# Reading a minibinder's interface with a MerR family regulator

A phenylalanine on one of the target's helices offers a broad aromatic face, and side chains from both helices of a 65-residue minibinder gather around it. The target is a bacterial MerR family transcriptional regulator, possibly just one domain of it.

Target sequence: MVQREADEFDRLETEYPQGISAAQIVDFFAPKGVRLAQATFRKYVQLGLLPRSRRVGEKGKHRGSRGLYPASAARRIHLIKSLMDEGMTLEDIRGSFVFFRGQLDGVERSLDEIFAALDKSIADRAEMKPSRRKELERLVADSRRQAKSFVDDMERTMQQITAREETGKGDR

Starting binder sequence: MDEERRRRIRSRVGRLARQLRDQADQLIEIFRELGDDDNDDVVAILRFIVDVREFFARIKKFRRR

Co-folded model of the target and the binder:
């Protein structure tokens, strides 16, 4: 219950592994009372706070969504909004993200490499019994979920450090 | 400057350190279950550990400024 917001972001990422449109992200936040203008979304992308979209090949039908974003962008928008509610400016938030982004991206990339190696190792074992393959795949899936939770906690720690230091009362 | 805030951040970093250990141990065990002793797989786990330790070092630098 305390973690229902985290579950909703996880569900979104699970439901849309290929990504979601900007409109879908806006719709995700509407019932939560979080207003997100399309122009604000675009500004976050331009500032490098969100990844750029990848295009989907439908022509002549686009009316405001030009491509798909990783569903994890919703989690990052939530963090940005939370920091702004605590009084940080968007410039401060951008500076803080740049300060941590290289390290956080590196951790995510190294985890992706590990899980790709695990998937490949399982797939390359032709003589493995089906029941053992299924058990190992389950262990990898569990570890992948644990790793995602770990990265989420790293991001929350970043938020806690930057929000408190940037928005705390300054001694004059 | 708030001692309570400082204590909460320290507690969270401690939890991250334990999670790193648990995650690394789990990954090592899965490679062992596969019978995988490939040096590249060991290096990948070491890189993960180093990357998380660099994140911890970045926290220390941020708190000093």
């Amino acid at each position: 219950m305390v973690q229902r917001e985290a579950d909703e972001f996880d569900r979104l990422e699970t439901e849309y592994p290929q990504g979601i449109s900007a409109a879908q992200i806006v719709d995700f936040f509407a019932p939560k009372g979080v207003r997100l203008a399309q122009a604000t979304f675009r500004k976050y992308v331009q500032l490098g706070l969100l990844p750029r979209s990848r295009r989907v090949g439908e022509k002549g039908k686009h009316r405001g969504s030009r491509g798909l974003y990783p569903a994890s962008a919703a989690r990052r928008i939530h963090l940005i909004k939370s920091l702004m509610d605590e009084g940080m400016t968007l410039e401060d938030i951008r500076g803080s993200f740049v300060f941590f982004r290289g390290q956080l991206d590196g951790v995510e990339r190294s985890l992706d490499e590990i899980f790709a190696a695990l998937d490949k190792s399982i797939a390359d074992r032709a003589e493995m019994k089906p029941s053992r393959r299924k058990e190992l795949e389950r262990l990898v899936a569990d570890s992948r979920r644990q790793a995602k939770s770990f990265v989420d906690d790293m991001e929350r720690t970043m938020q806690q450090i930057t929000a408190r230091e940037e928005t705390g009362k300054g001694d004059r | 400057m708030d001692e309570e805030r400082r204590r909460r951040i320290r507690s969270r970093v401690g939890r991250l350190a334990r999670q790193l250990r648990d995650q690394a141990d789990q990954l090592i065990e899965i490679f062992r279950e596969l019978g995988d002793d490939d040096n590249d797989d060991v290096v990948a786990i070491l890189r993960f550990i180093v990357d998380v330790r660099e994140f911890f070092a970045r926290i220390k630098k941020f708190r000093r400024r």

Every structure and binding verdict here is a prediction from a modelled interface, with nothing measured. That phenylalanine is Phe150. Unless stated otherwise, residues numbered up to 65 are the binder's and higher numbers are the target's. Each candidate is made from and compared with the reference, the best design so far, initially the starting binder.

## Candidate 1

Leu16, in the binder's first helix, rests against the target's Phe150, Asp153, Met154 and Thr157. What follows from changing leucine 16 to tyrosine?

The modelled interaction gets much weaker. Tyr16 keeps only Phe150, and new contacts along the second helix do not compensate. The long, rigid ring probably cannot settle where leucine does.

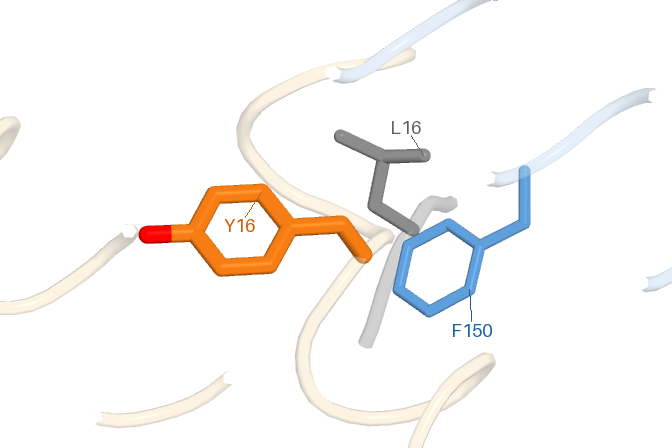
Leucine 16 to tyrosine beside Phe150, with the old binder laid onto the new pose, the old side chain gray, the new one orange and target residues blue. Dashes in these pictures mark polar contacts in a single prediction; the text goes by what most predictions agree on, which may be fewer bonds.

## Candidate 2

Ile30 meets Leu118, Leu139 and Val140; Leu34 meets Ile122, Leu136 and Arg125; Asp41 grazes Ala117; and Phe55 lies against Phe100, Gln103 and Met154. What happens on changing isoleucine 30 to methionine, leucine 34 to phenylalanine, aspartate 41 to phenylalanine and phenylalanine 55 to asparagine?

The set is predicted to be very harmful, and the binder cannot be placed reliably. Several hydrophobic contacts are altered at once, so no single mutation can be blamed.

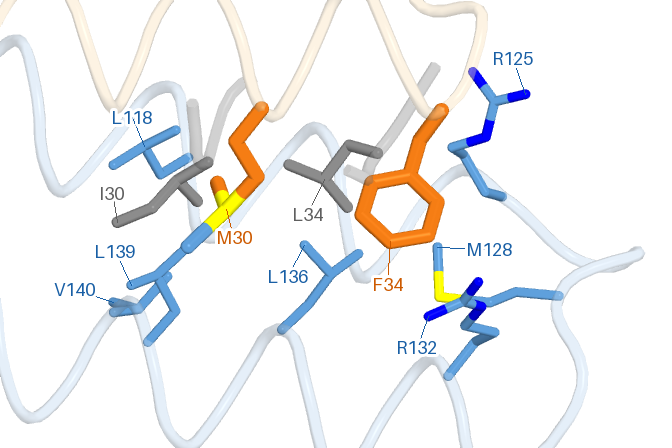
Leucine 34 to phenylalanine and isoleucine 30 to methionine, with target residues including Leu118, Leu136, Leu139 and Val140.

## Candidate 3

How does changing leucine 16 to arginine affect its seat on Phe150, Asp153, Met154 and Thr157?

Predicted binding weakens sharply, leaving no dependable pose. Arginine could in principle pair with Asp153, but a long, charged side chain probably fits poorly against Phe150 and Met154.

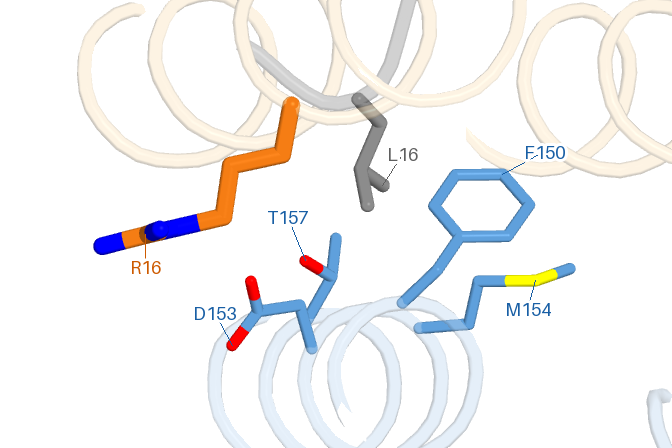
Leucine 16 to arginine, laid onto the earlier design's pose near Phe150, Asp153, Met154 and Thr157.

## Candidate 4

Asp36, in the loop between the binder's helices, only brushes Ser121. What comes of changing aspartate 36 to tyrosine?

This mutation is predicted to do considerable harm. Tyr36 finds no consistent partner, and Phe62 loses Phe99. The contacts do not explain so large a drop, though aspartate often stabilizes turns and may do so here.

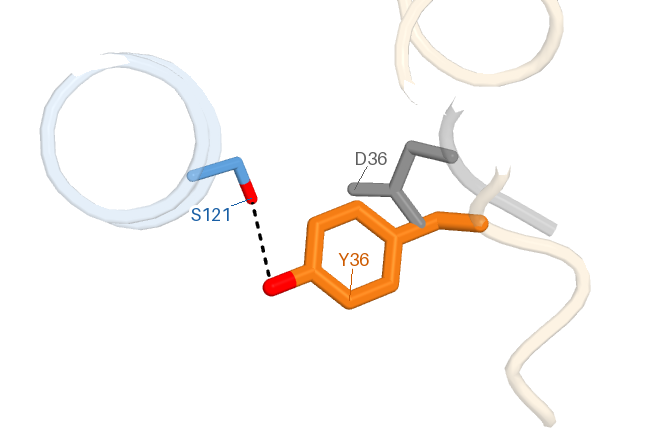
Aspartate 36 to tyrosine, with the target's Ser121.

## Candidate 5

Near the end of the second helix, Phe62 touches Phe99, Phe100, Ile161 and Thr162. What is the effect of changing phenylalanine 62 to isoleucine?

The modelled interaction becomes far weaker. Ile62 retains Phe100 and Ile161, while the Arg47–Glu113 salt bridge and the Arg58–Gln103 hydrogen bond disappear. The cost may lie in a wider adjustment of the helix, so it does not establish that a ring is required.

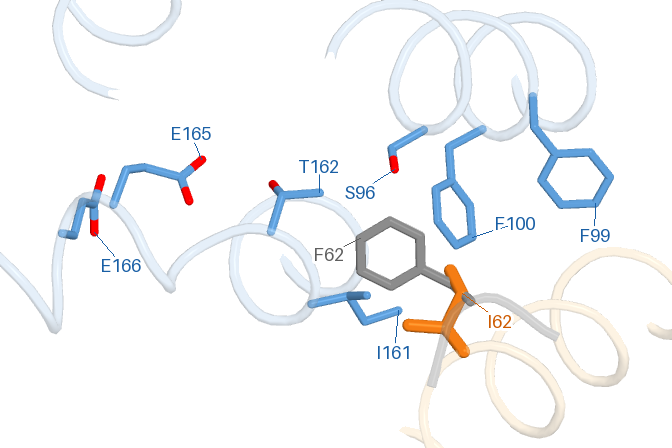
Phenylalanine 62 to isoleucine, with target residues including Phe99, Phe100, Ile161 and Thr162.

## Candidate 6

Asp51, midway along the second helix, sits against Gly106 and Val107 and hydrogen-bonds to Ser110. What does changing aspartate 51 to tyrosine do?

It is predicted to strengthen binding, and this candidate becomes the reference. Tyr51 spreads across Gln103, Gly106, Val107 and Ser110. Glycine has no side chain, so it likely leaves a shallow patch that a flat ring covers well enough to outweigh the lost hydrogen bond.

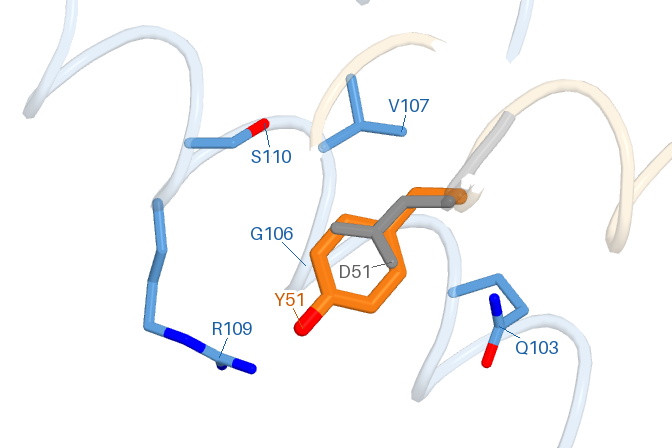
Aspartate 51 to tyrosine near Gln103, Gly106, Val107 and Ser110, with the old binder laid onto the new pose.

## Candidate 7

Ala44, early in the second helix, touches Ile114. What results from changing alanine 44 to arginine?

The mutation is predicted to be harmless but no real help, and the reference stays. Arg44 reaches Ala117 as well as Ile114, while Ile45 loses Ile114, so the changes may cancel.

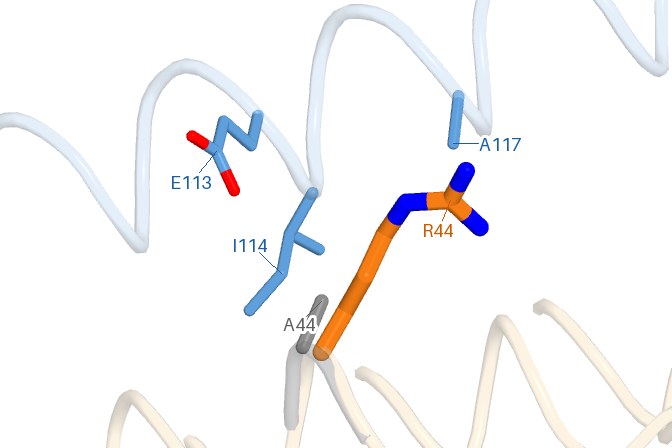
Alanine 44 to arginine, with Glu113, Ile114 and Ala117.

## Candidate 8

Leu16 still contacts Phe150, Asp153, Met154 and Thr157. How does the design respond to changing leucine 16 to phenylalanine?

Binding is predicted to weaken greatly. Phe16 holds Phe150 and Asp153 but misses Met154 and Thr157, and Gln19 loses its hydrogen bond to Asp153. Since this ring lacks tyrosine's hydroxyl, shape seems to matter here as well as hydrophobicity.

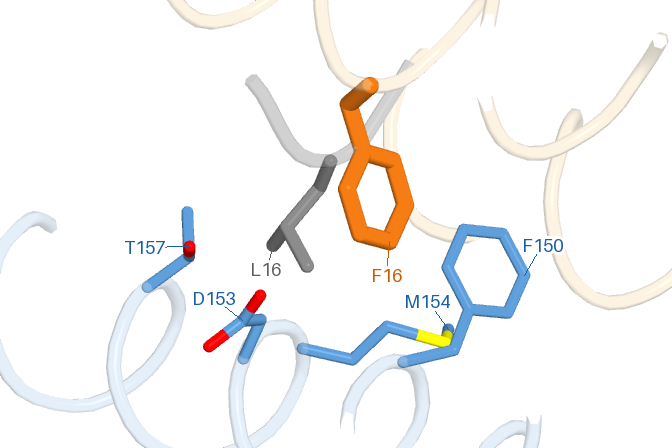
Leucine 16 to phenylalanine, with Phe150, Asp153, Met154 and Thr157.

## Candidate 9

Val52 meets Phe150 and Met154 from the second helix. What follows from changing valine 52 to tryptophan?

The prediction is strongly harmful, with no trustworthy placement of the binder. Valine appears to occupy a tight space that cannot take tryptophan's double ring.

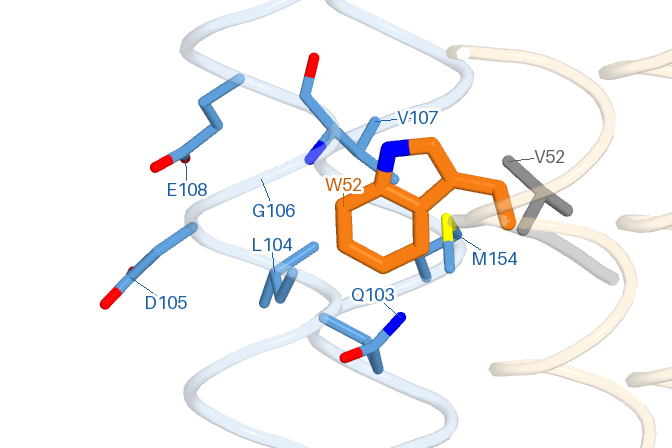
Valine 52 to tryptophan, laid onto the earlier design's pose near target residues including Gln103, Leu104, Val107 and Met154.

## Candidate 10

Tyr51 covers Gln103, Gly106, Val107 and Ser110. What happens on changing tyrosine 51 to glutamine?

The modelled interaction gets weaker. Gln51 stays against Gly106 and Val107 and hydrogen-bonds to Ser110 and the Val107 backbone, but no longer reaches Gln103. As with aspartate, hydrogen bonding here seems worth less than a ring's coverage.

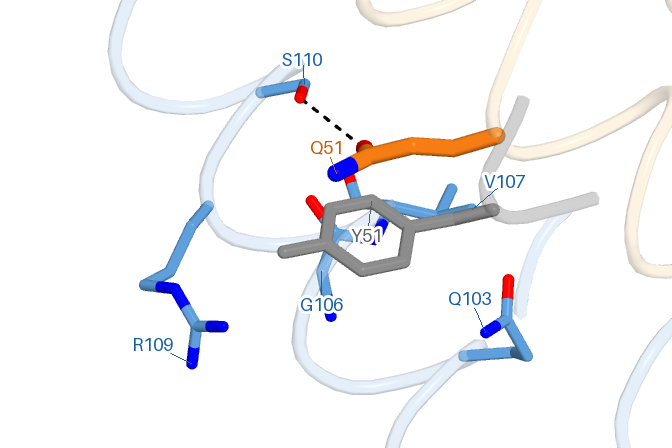
Tyrosine 51 to glutamine, with Gln103, Gly106, Val107, Arg109 and Ser110.

## Candidate 11

Arg5 skims Leu79, Gln160 and Ile161; Ile30 meets Leu118, Leu139 and Val140; Phe31 covers Ile114, Ala117 and Leu118; and Arg47 pairs with Glu113. What comes of changing arginine 5 to glutamate, isoleucine 30 to tryptophan, phenylalanine 31 to histidine and arginine 47 to tryptophan?

Together they are predicted to weaken binding severely. The binder shifts: Glu5 pairs with Arg164 and Trp30 adds Ser143, but His31 keeps only Leu118, and Trp47 trades the salt bridge for contacts elsewhere. The gains probably cannot replace the original fit, though individual effects are inseparable.

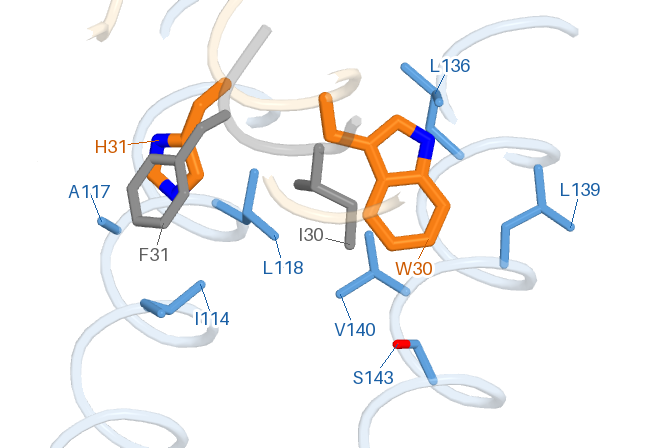
Isoleucine 30 to tryptophan and phenylalanine 31 to histidine near Ile114, Leu118, Leu139 and Val140, with the old binder laid onto the new pose.

## Candidate 12

Met1, at the binder's tip, touches the target's Val2. What is the effect of changing methionine 1 to tryptophan?

Predicted binding is essentially unchanged, so the reference stands. Trp1 lies against Leu79 and Ile161, with backbone hydrogen bonding to Ser82 and Glu86. Contacts from a mobile chain end may simply count for little.

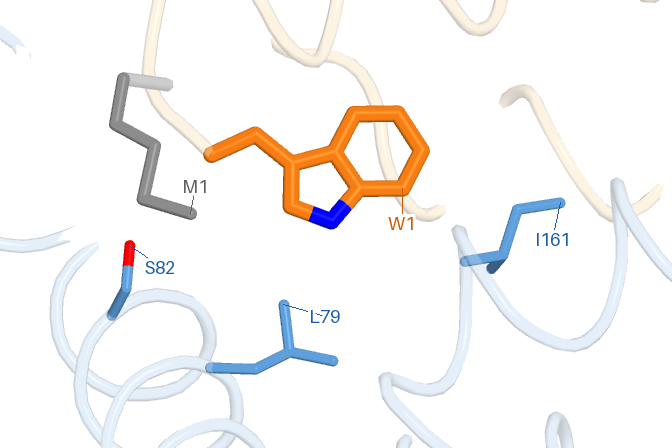
Methionine 1 to tryptophan near Leu79, Ser82 and Ile161, with the old binder laid onto the new pose.

## Candidate 13

Arg5 skims Leu79, Gln160 and Ile161, Ala44 touches Ile114, and Lys60 has no regular partner. Phe62 now contacts Leu83, Ser96, Phe97, Phe100 and Ile161. What results from changing arginine 5 to phenylalanine, alanine 44 to arginine, lysine 60 to glutamate and phenylalanine 62 to glutamate?

The combination is predicted to be helpful, and it becomes the reference. Phe5 rests on Gln160, Arg44 spans Glu113, Ile114 and Ala117, Glu60 has no regular partner, and Glu62 keeps only Phe100.

These contacts do not readily explain the gain. The glutamates might offset the positive charge crowding the binder's tail, but no mutation can be credited individually, and Arg44 alone made no difference. In this setting, position 62 does without its ring.

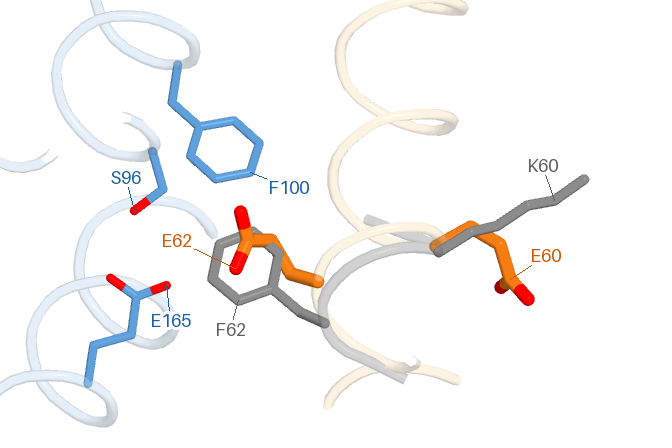
Phenylalanine 62 to glutamate and lysine 60 to glutamate, with Ser96, Phe100 and Glu165 and the old binder laid onto the new pose.

## Candidate 14

Arg12 hydrogen-bonds to Gln160, and Gln26 to Ser143 and Gln146. Leu27 sits against Ile114 and Phe115, and Ile59 against Phe100 and Ile161. What follows from changing arginine 12 to leucine, glutamine 26 to methionine, leucine 27 to histidine and isoleucine 59 to leucine?

The modelled interaction weakens drastically, and the pose becomes uncertain. Removing hydrogen-bonding groups while putting a polar ring into a hydrophobic patch plausibly mismatches both kinds of surface, though each mutation's share is unknown.

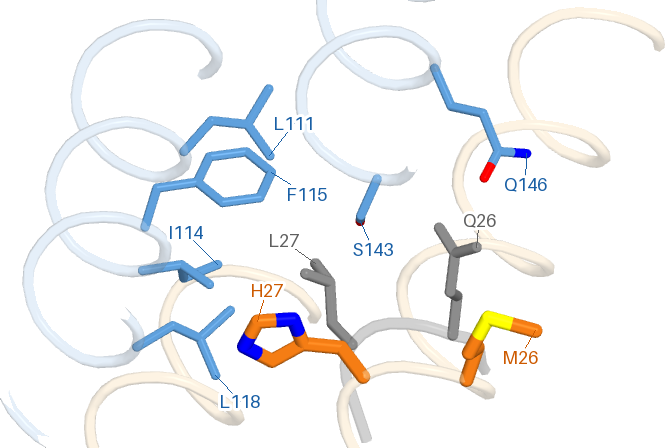
Leucine 27 to histidine and glutamine 26 to methionine, laid onto the earlier design's pose near Ile114, Phe115, Ser143 and Gln146.

## Candidate 15

Phe5 touches Gln160; Phe31 covers Ile114, Ala117 and Leu118; Arg44 spans Glu113, Ile114 and Ala117; and Phe48 nestles among Val107, Leu111, Ile114 and Phe150. What happens on changing phenylalanine 5 to tryptophan, phenylalanine 31 to tryptophan, arginine 44 to tyrosine and phenylalanine 48 to glutamine?

Great harm is predicted, and no reliable complex emerges. A polar amide in the hydrophobic pocket of Phe48 is one suspect, and crowding around Ile114 is another.

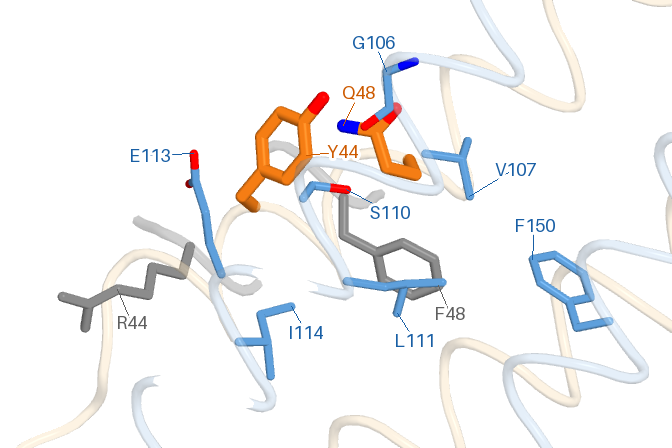
Arginine 44 to tyrosine and phenylalanine 48 to glutamine, laid onto the earlier design's pose near Val107, Leu111, Ile114 and Phe150.

## Candidate 16

Ile30 and Leu34 share the patch around Leu118, Ile122, Leu136, Leu139 and Val140. Ile45 grazes Ile114, and Phe48 meets Val107, Leu111, Ile114 and Phe150. What comes of changing isoleucine 30 to methionine, leucine 34 to lysine, isoleucine 45 to valine and phenylalanine 48 to leucine?

Binding is predicted to be far weaker, without a settled pose. Lysine brings a positive charge near Arg125 and Arg132, and leucine may underfill the pocket at 48, but neither explanation is tested alone.

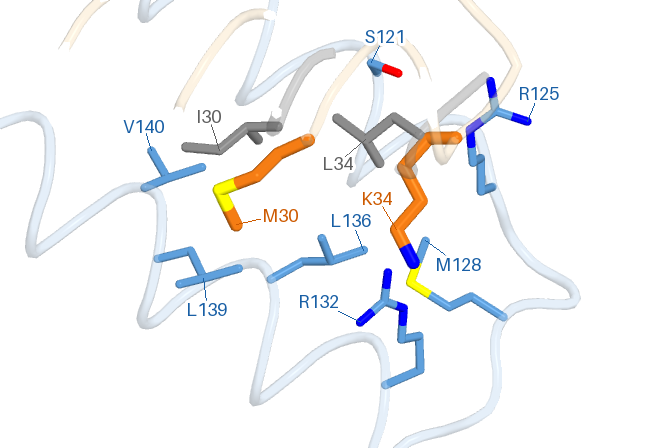
Leucine 34 to lysine and isoleucine 30 to methionine, laid onto the earlier design's pose near Arg125, Arg132, Leu136 and Leu139.

## Candidate 17

Leu16 contacts Phe150, Asp153, Met154 and Thr157, and Ile45 grazes Ile114. Tyr51 covers Gln103, Gly106 and Val107, with hydrogen bonds to Gln103 and Arg109, while Ile59 meets Phe100 and Ile161. What results from changing leucine 16 to methionine, isoleucine 45 to tryptophan, tyrosine 51 to threonine and isoleucine 59 to tryptophan?

The modelled interaction gets much weaker. In a shifted pose, Met16 misses Thr157, Thr51 only brushes Gln103, Trp45 reaches Leu111 and Ala147, and Trp59 trades Phe100 for a hydrogen bond to Glu165. The added bulk may displace the binder, compounding the loss of the tyrosine.

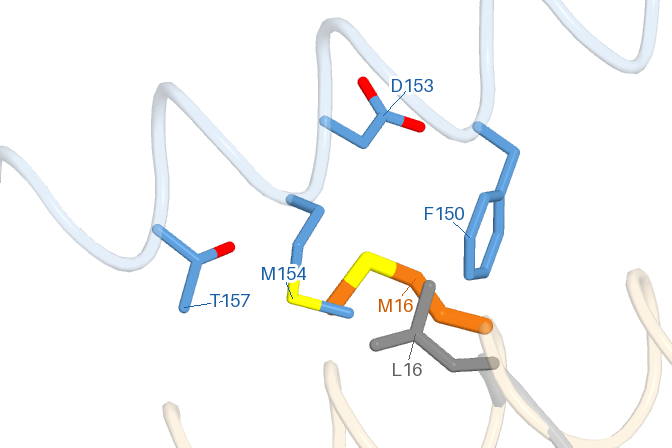
Leucine 16 to methionine, with Phe150, Asp153, Met154 and Thr157.

## Candidate 18

Leu16 occupies its seat from Phe150 to Thr157, Glu33 forms a salt bridge with Arg132, Arg58 lies along Phe99 and Phe100, and Ile59 meets Phe100 and Ile161. What is the effect of changing leucine 16 to glutamine, glutamate 33 to tyrosine, arginine 58 to alanine and isoleucine 59 to phenylalanine?

These mutations are predicted to be very harmful. Gln16 loses Met154 and Thr157, Tyr33 lies against Arg132 and Leu136 without the salt bridge, Ala58 loses Phe99, and Phe59 keeps isoleucine's partners. The pattern fits a preference for leucine at 16 without isolating it.

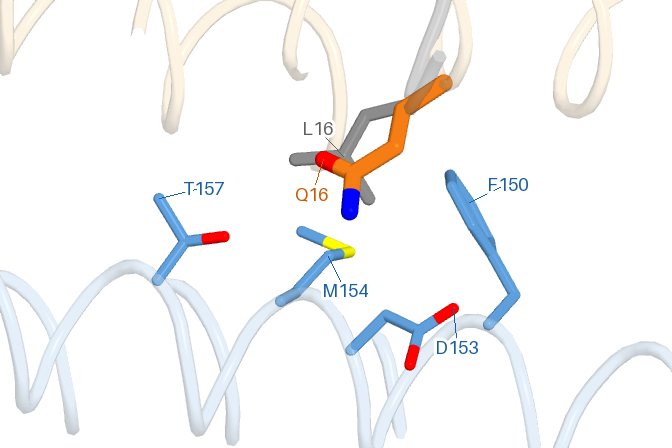
Leucine 16 to glutamine, with Phe150, Asp153, Met154 and Thr157.

## Candidate 19

Ile59 touches Phe100 and Ile161. What does changing isoleucine 59 to valine do?

It is predicted to be harmless, with no clear gain, and is not carried forward. Val59 keeps those partners and adds Thr157, which Leu16 loses. A slightly smaller branched side chain apparently does the same job.

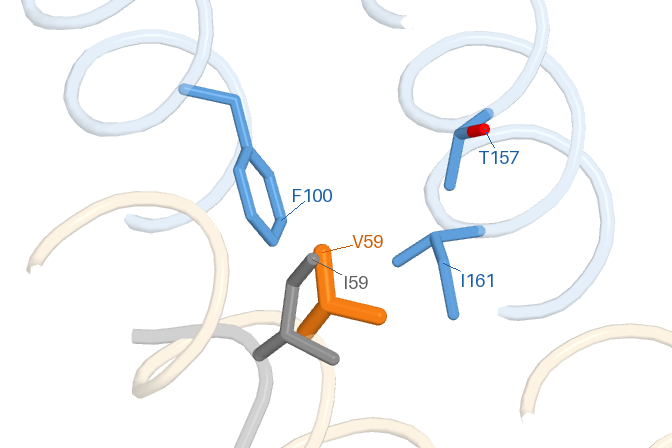
Isoleucine 59 to valine, with Phe100, Thr157 and Ile161.

## What the target wants from a binder

The best design is candidate 13, which has a confidently modelled interface and is predicted to bind far more strongly than the starting binder. It carries Tyr51 from candidate 6, together with Phe5, Arg44, Glu60 and Glu62.

Final binder sequence: MDEEFRRRIRSRVGRLARQLRDQADQLIEIFRELGDDDNDDVVRILRFIVYVREFFARIEKERRR

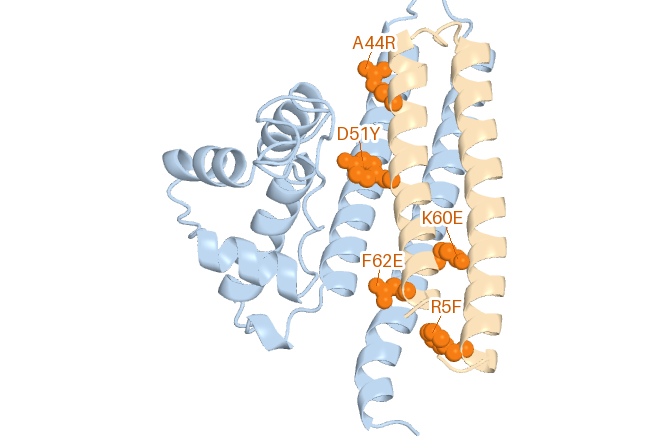
The whole final complex, with the target pale blue, the binder pale orange and the side chains that differ from the start as orange spheres.

The predictions favor a closely fitted hydrophobic core around the target's Phe150 and Met154, with leucine at binder position 16 and a compact valine at 52. Position 51 benefits from a tyrosine lying across Gly106 and Val107, while 59 accepts isoleucine or valine.

Leu27, Ile30, Phe31, Leu34, Phe48 and Phe55 extend the hydrophobic face. Around it, Arg12, Gln19, Gln23 and Gln26 supply hydrogen bonds, and Glu33 and Arg47 pair with the target's Arg132 and Glu113. Keeping them looks prudent, although they are either left untouched or changed only in groups. Positions 1 and 44 appear more tolerant.

The predictions argue against rings or arginine at 16, tryptophan at 52, small polar side chains at 51, tyrosine in the loop at 36 and isoleucine at 62. They also discourage reshaping several core positions at once, since new contacts in a shifted pose do not make up for the fit that is lost.